Student: The target is bacterial restriction endonuclease subunit R: MYVELARLNLPNFQFKFDDSDGVLKIYDSIRNKFIVLTPEEWVRQNFVRYLNETLCYPKSRTKIEHNLKYGELNKRCDIIIYDKSAKPHIIVECKAYSVKLSQLTVNQLATYNSQLGSKYLCITNGINHYYYVLNPTTNKYDSIKSFINYNDN

The starting minibinder is: MIFTLFLDAPDDPDPDDRFFIHIRRRRLPDGGTLVDLRVTLSSPTGSATVDVTVRDDGEAKILVGPDGKNSRVDPRRRRR

In silico complex, binder last:
Amino acid sequence: MYVELARLNLPNFQFKFDDSDGVLKIYDSIRNKFIVLTPEEWVRQNFVRYLNETLCYPKSRTKIEHNLKYGELNKRCDIIIYDKSAKPHIIVECKAYSVKLSQLTVNQLATYNSQLGSKYLCITNGINHYYYVLNPTTNKYDSIKSFINYNDN
Amino acid sequence: MIFTLFLDAPDDPDPDDRFFIHIRRRRLPDGGTLVDLRVTLSSPTGSATVDVTVRDDGEAKILVGPDGKNSRVDPRRRRR
């Protein structure tokens, strides 16, 4: 079998893989199972490791591909980290590294996610990262350069 | 086979850097399986490749770094 992976604009992390099923799978330490490795899954797994291991956000409050309910809509979020009060603190939207992130696409995703009330948002393809903080006065996302370490919150 | 990789690369990531993972399985006369793992880091300035052949006994630890300097084979792996 043959797999190509982009080097992401993130720190390097150690991963477990399984090739037993004729497809390459990557171990997800949040969901405790092997997941089929795709370009988007590569981005998602690296970004969650960045949040947990580099920025020190707790794994116990981290969910992957988790549904949030907002009114009558279910929003499936790639990565969610909850705060101590069980409210969304960080949401990350992950795209495959080959997907170009246009300003229009980023604005649409940020607007849609503002309805979920998460304090922080990242939209990423693993190469480019767009970070936001919710402005409580306007209820819109303002661009920021990066997330802060959990221990500095 | 479950295996662990650390895809260690130079400090300055390039958006054109690629990891290529090629896996081939070979059946042995004794009914066992060998796994041939090739990992290539390709960058605009060059490439490095690590080739590892291990018996499939469930788990291996393989460390891959730039230019092959950091490549390792898990010492817990059974010998052929």

Tutor: Every structure and binding effect here is computed, and none is measured.

Student: Should the combination T4D, F6D and R77P be avoided?

Tutor: Yes, predicted binding drops. Binder Asp4 gains a salt bridge to target Lys16, but Asp6 loses the ring's contacts with target Asn12 and Phe13. Position 77 has no stable contact either way. No single mutation can be blamed, and the start remains the baseline.

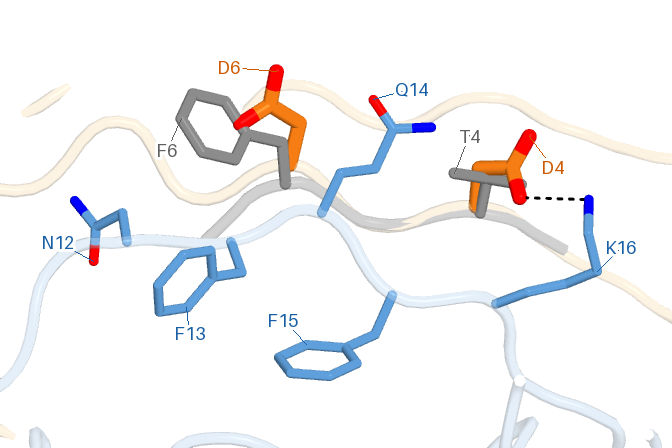
T4D and F6D near target Asn12, Phe13, Gln14 and Lys16, with old side chains gray, new ones orange and target residues blue. Dashes in these pictures mark polar contacts in a single prediction; the discussion ignores those that don't recur across predictions.

Student: Say we introduce F6V, F19Y and L63N. Gain, loss, or no real change?

Tutor: No real change is predicted, so the baseline stays. Binder Val6 keeps only target Gln14, Tyr19 preserves its predecessor's contacts, and Asn63 loses a marginal one. The ring at position 6 seems dispensable.

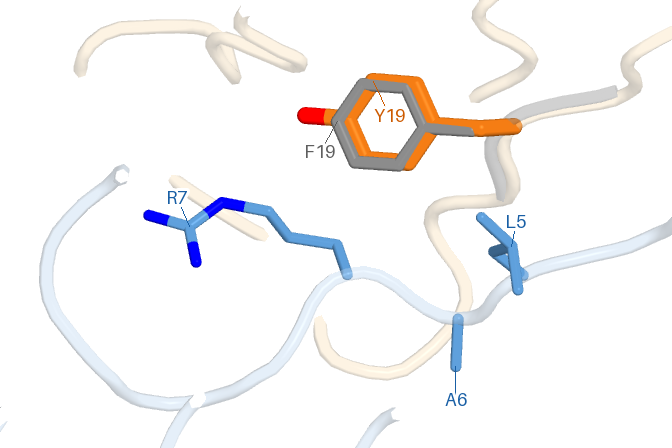
F19Y beside target Leu5, Ala6 and Arg7.

Student: Do F3M, F6N and F19M reduce affinity?

Tutor: Yes, sharply, in the prediction. In the baseline, Phe3 lies against target Phe17 and Leu24, and Phe19 against target Arg7. Losing aromatic packing may matter, but this candidate cannot be placed reliably, so its contacts are unknown.

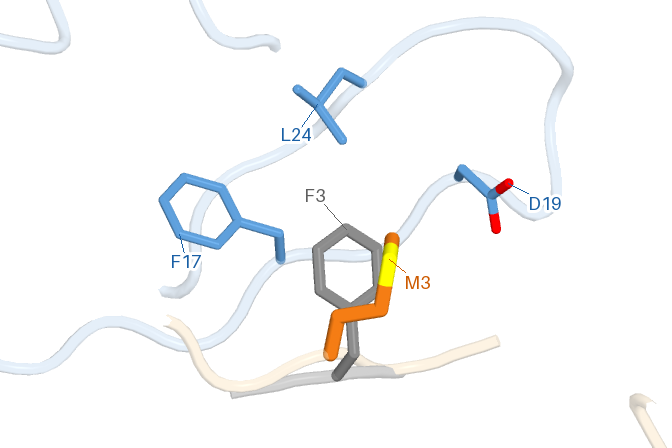
F3M with target Phe17, Asp19 and Leu24.

Student: Is L5E with L7F harmful or helpful?

Tutor: Very harmful, by prediction, and no dependable complex emerges. Binder Leu5 normally meets target Phe17, and Leu7 meets target Trp42. A charge in a greasy site or a crowding ring could be responsible.

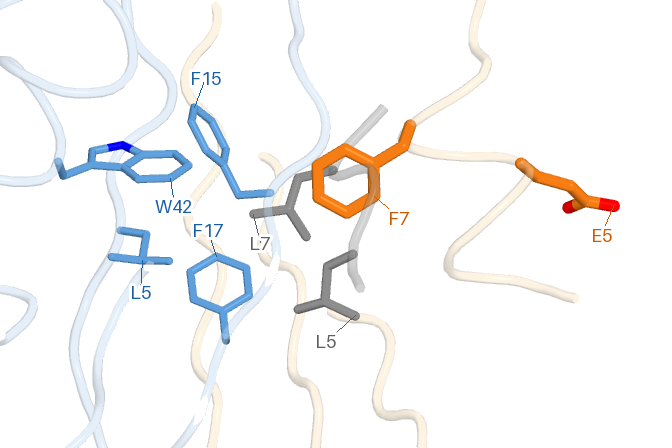
L5E and L7F near target Phe15, Phe17 and Trp42.

Student: Should we avoid L5F with D11A?

Tutor: Yes, modelled binding falls. Binder Phe5 still meets target Phe17, but Leu7 loses target Trp42, and Ala11 gives up a faint touch on target Arg7. Perhaps the bulkier ring shifts the strand.

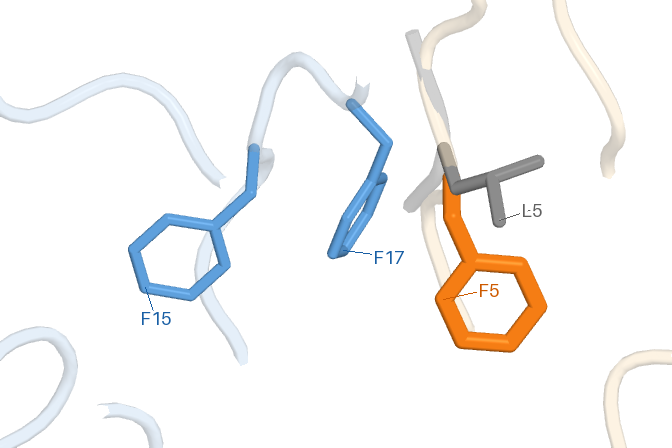
L5F beside target Phe15 and Phe17.

Student: Suppose we make D17Q and I23R. Gain, loss, or neither?

Tutor: A predicted loss. Binder Gln17 replaces the salt bridge to target Arg7 with a hydrogen bond. Arg23 gains a salt bridge to target Asp19 but stops packing against target Met1. The new charge pair apparently fails to repay the losses.

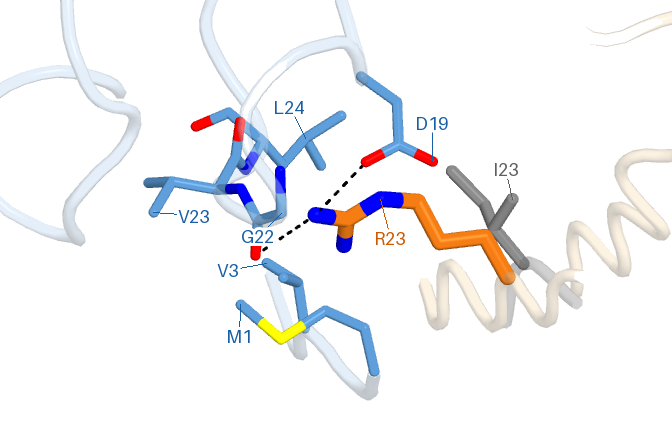
I23R among target Met1, Asp19, Gly22 and Leu24.

Student: Do F3H, F6T and D17E lower affinity?

Tutor: Yes, expected affinity falls steeply, leaving the binding geometry uncertain. Binder Glu17 keeps its charge, whereas His3 is more polar than the ring that lay against target Phe17. That makes position 3 a suspect again, though it is not isolated.

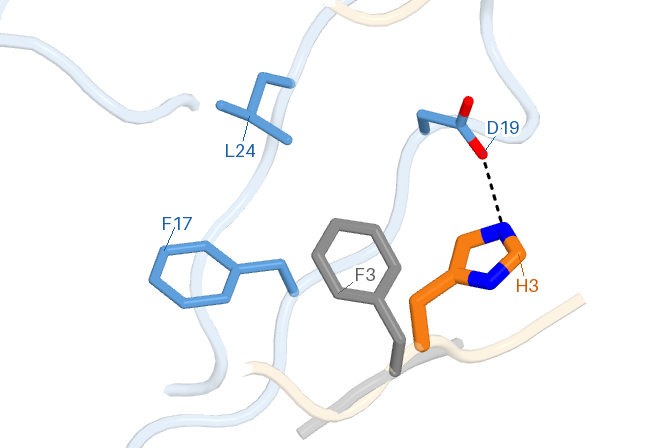
F3H with target Phe17, Asp19 and Leu24.

Student: Are I2V, L7Y and D17R harmful or helpful?

Tutor: Strongly harmful, as computed, with no trustworthy placement. Binder Arg17 puts a positive charge where aspartate paired with target Arg7, so repulsion is plausible. The other mutations may disturb packing against target Phe34 and Trp42.

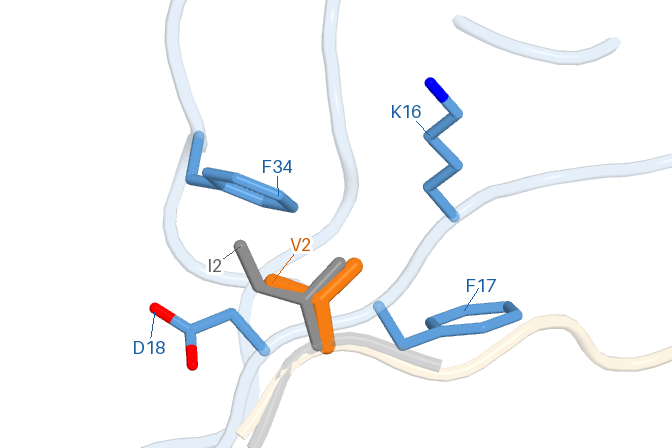
I2V near target Lys16, Asp18 and Phe34.

Student: Should I21A with K61H be avoided?

Tutor: Yes, predicted binding drops greatly, and the complex is unresolved. In the baseline, Ile21 rests on target Leu24, while Lys61 only grazes target Gln14. Alanine probably leaves a hydrophobic gap.

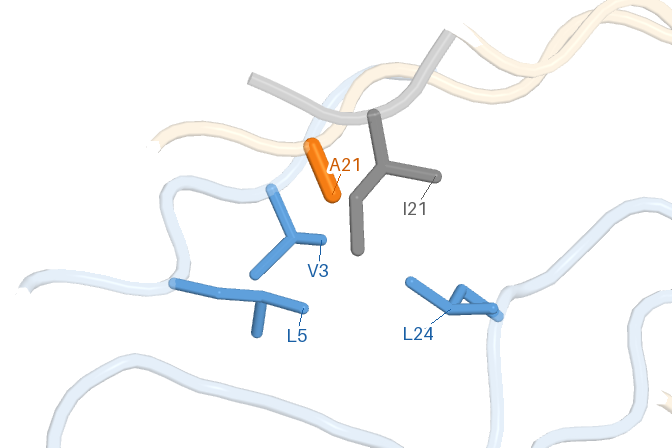
I21A with target Val3, Leu5 and Leu24.

Student: Say we build in D8P and I21Q. Gain, loss, or no change?

Tutor: A large computed loss, again without a reliable structure. Binder Gln21 brings a polar group to the site by target Leu24, which may suit it poorly. Proline could also distort the loop at binder position 8.

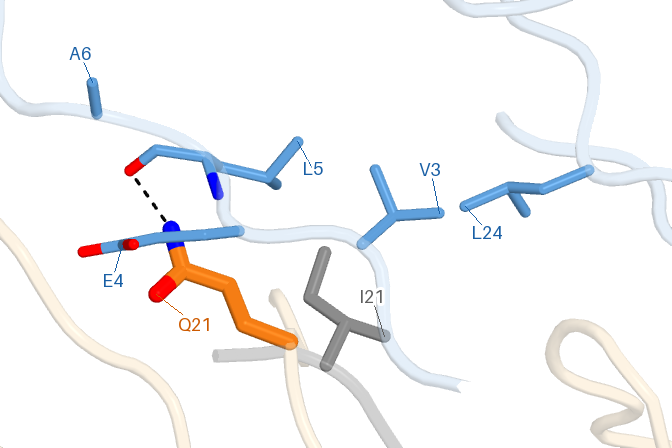
I21Q near target Val3, Leu5 and Leu24.

Student: Do L5H, D12Y and P13E weaken binding?

Tutor: Yes, severely, the prediction says, and the new contacts cannot be trusted. Histidine may be too polar to replace binder Leu5 against target Phe17, though the other mutations also alter the loop beside target Arg7.

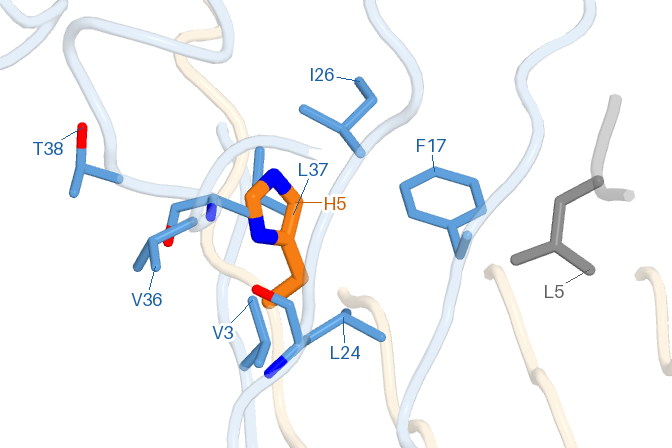
L5H laid onto the baseline's pose, near target Val3, Phe17 and Leu24.

Student: Is P13F with L41Y harmful or helpful?

Tutor: Helpful, by prediction, and this candidate becomes the baseline. Binder Pro13 met only target Arg7, while Phe13 also reaches target Leu8, Asn9 and Ile127. Binder Tyr41 hydrogen-bonds to Arg7, where leucine made no lasting contact, and so does the backbone of binder Asp12. Both wider packing and added bonds may contribute.

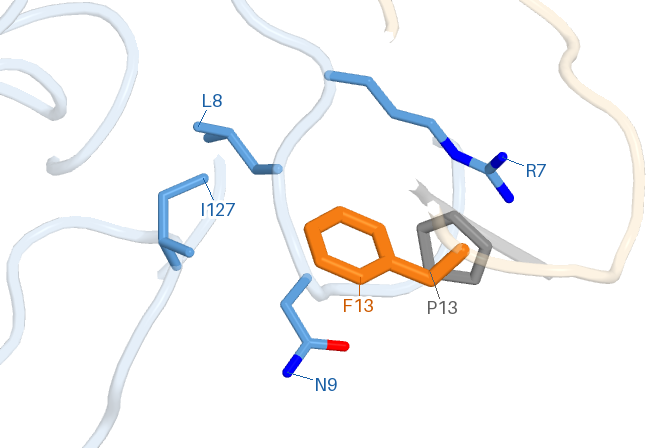
P13F with target Arg7, Leu8, Asn9 and Ile127.

Student: Should we steer clear of L7P with F19L?

Tutor: Yes, modelled binding is far weaker, with no clear arrangement on the target. Both binder positions lie in strands that pair with the target's backbone. Proline lacks an amide hydrogen and fits strands poorly, making it the likelier cause.

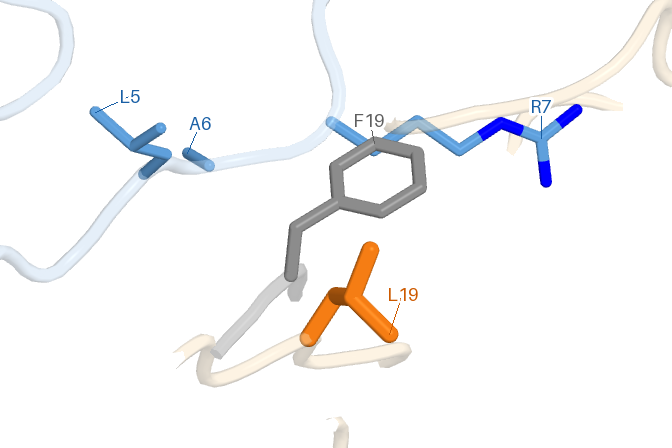
F19L beside target Leu5, Ala6 and Arg7.

Student: Say we combine L5V, F6E and I23T. Gain, loss, or no real change?

Tutor: A predicted gain, and all three join the baseline. Binder Val5 keeps leucine's backbone bond to target Phe15 and its contact with target Phe17. Glu6 and Thr23 add hydrogen bonds to target Gln14 and Asp19 respectively, which their hydrophobic predecessors' side chains could not offer. Binder Ile21 now reaches Phe17 too. Better matching of polar partners may outweigh lost contacts, including binder Leu7's with target Trp42.

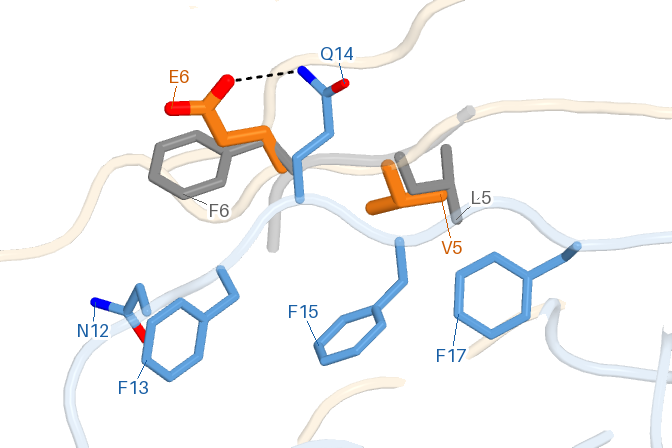
L5V and F6E near target Gln14, Phe15 and Phe17.

Student: Do A9Y and D12Y reduce affinity?

Tutor: No, computed affinity stays about level, and the baseline stands. Binder Tyr9 gains a backbone hydrogen bond to target Asn12, while Tyr12 loses one to target Arg7, possibly an even trade.

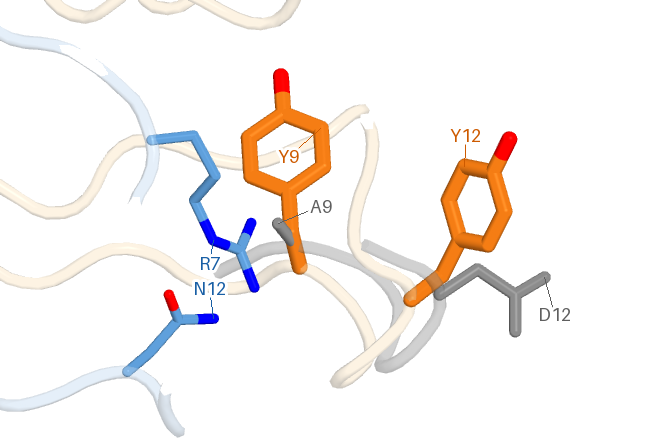
A9Y and D12Y beside target Arg7 and Asn12.

Student: Is I2Q with F19L harmful or helpful?

Tutor: Neither, in the prediction, so they are not kept. Binder Gln2 loses target Lys16 but hydrogen-bonds to target Asp18. Leu19 loses target Trp42 yet keeps its backbone bond and packing with target Leu5. This tolerance points further toward proline as the trouble in the L7P candidate.

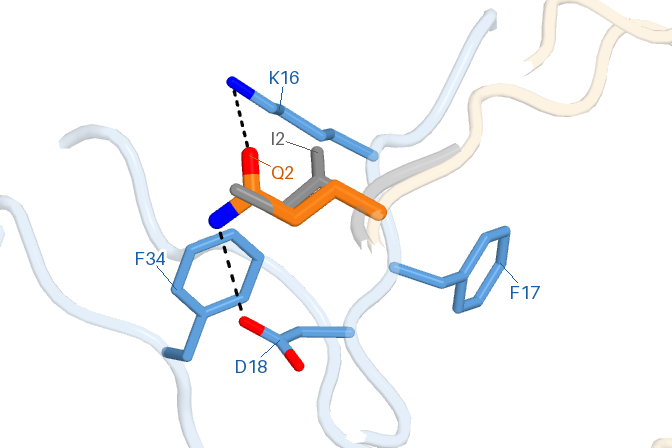
I2Q near target Lys16, Asp18 and Phe34.

Student: Should T4V, H22R and V35I be avoided?

Tutor: Yes, expected binding drops, so the baseline holds. Binder Val4 still meets target Gln14, Arg22 still meets target Tyr2, and Ile35 still only skims target Asp19. The contacts do not explain this loss.

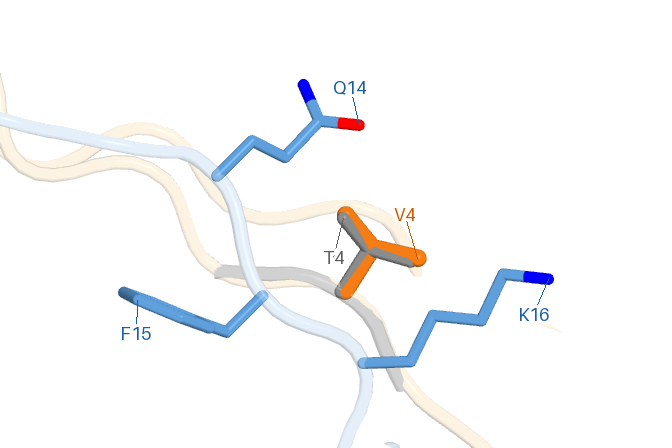
T4V with target Gln14, Phe15 and Lys16.

Student: Which design is best overall?

Tutor: The one carrying L5V, F6E, P13F, I23T and L41Y, predicted to bind far better than the start, with a confidently modelled interface: MIFTVELDAPDDFDPDDRFFIHTRRRRLPDGGTLVDLRVTYSSPTGSATVDVTVRDDGEAKILVGPDGKNSRVDPRRRRR

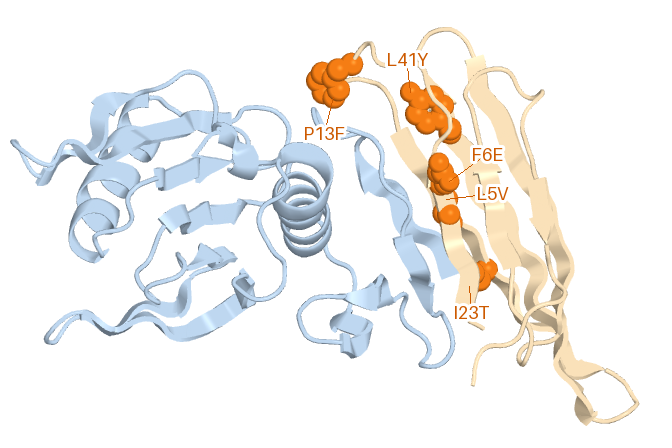
The final complex, with the target pale blue, the binder pale orange and side chains that differ from the start as orange spheres.

Student: What does this target want from a binder?

Tutor: The predictions favor two binder strands paired with the target's backbone, through positions 3 and 5 on one and 19, 21 and 23 on the other. They favor hydrophobic side chains at binder 3, 5 and 21, around target Phe17 and Leu24: phenylalanine, valine and isoleucine in the best design. Binder 19 appears to accept phenylalanine, tyrosine or leucine.

Around that core, they favor binder Phe13, Asp17 and Tyr41 gathered on target Arg7, and hydrogen-bonding side chains at binder 6 and 23 facing target Gln14 and Asp19. They disfavor polar residues in the binder's hydrophobic patch, alanine at 21, a bulky ring at 5, proline at 7 and losing the negative charge at 17. Since every candidate combines mutations, each of these preferences remains an inference.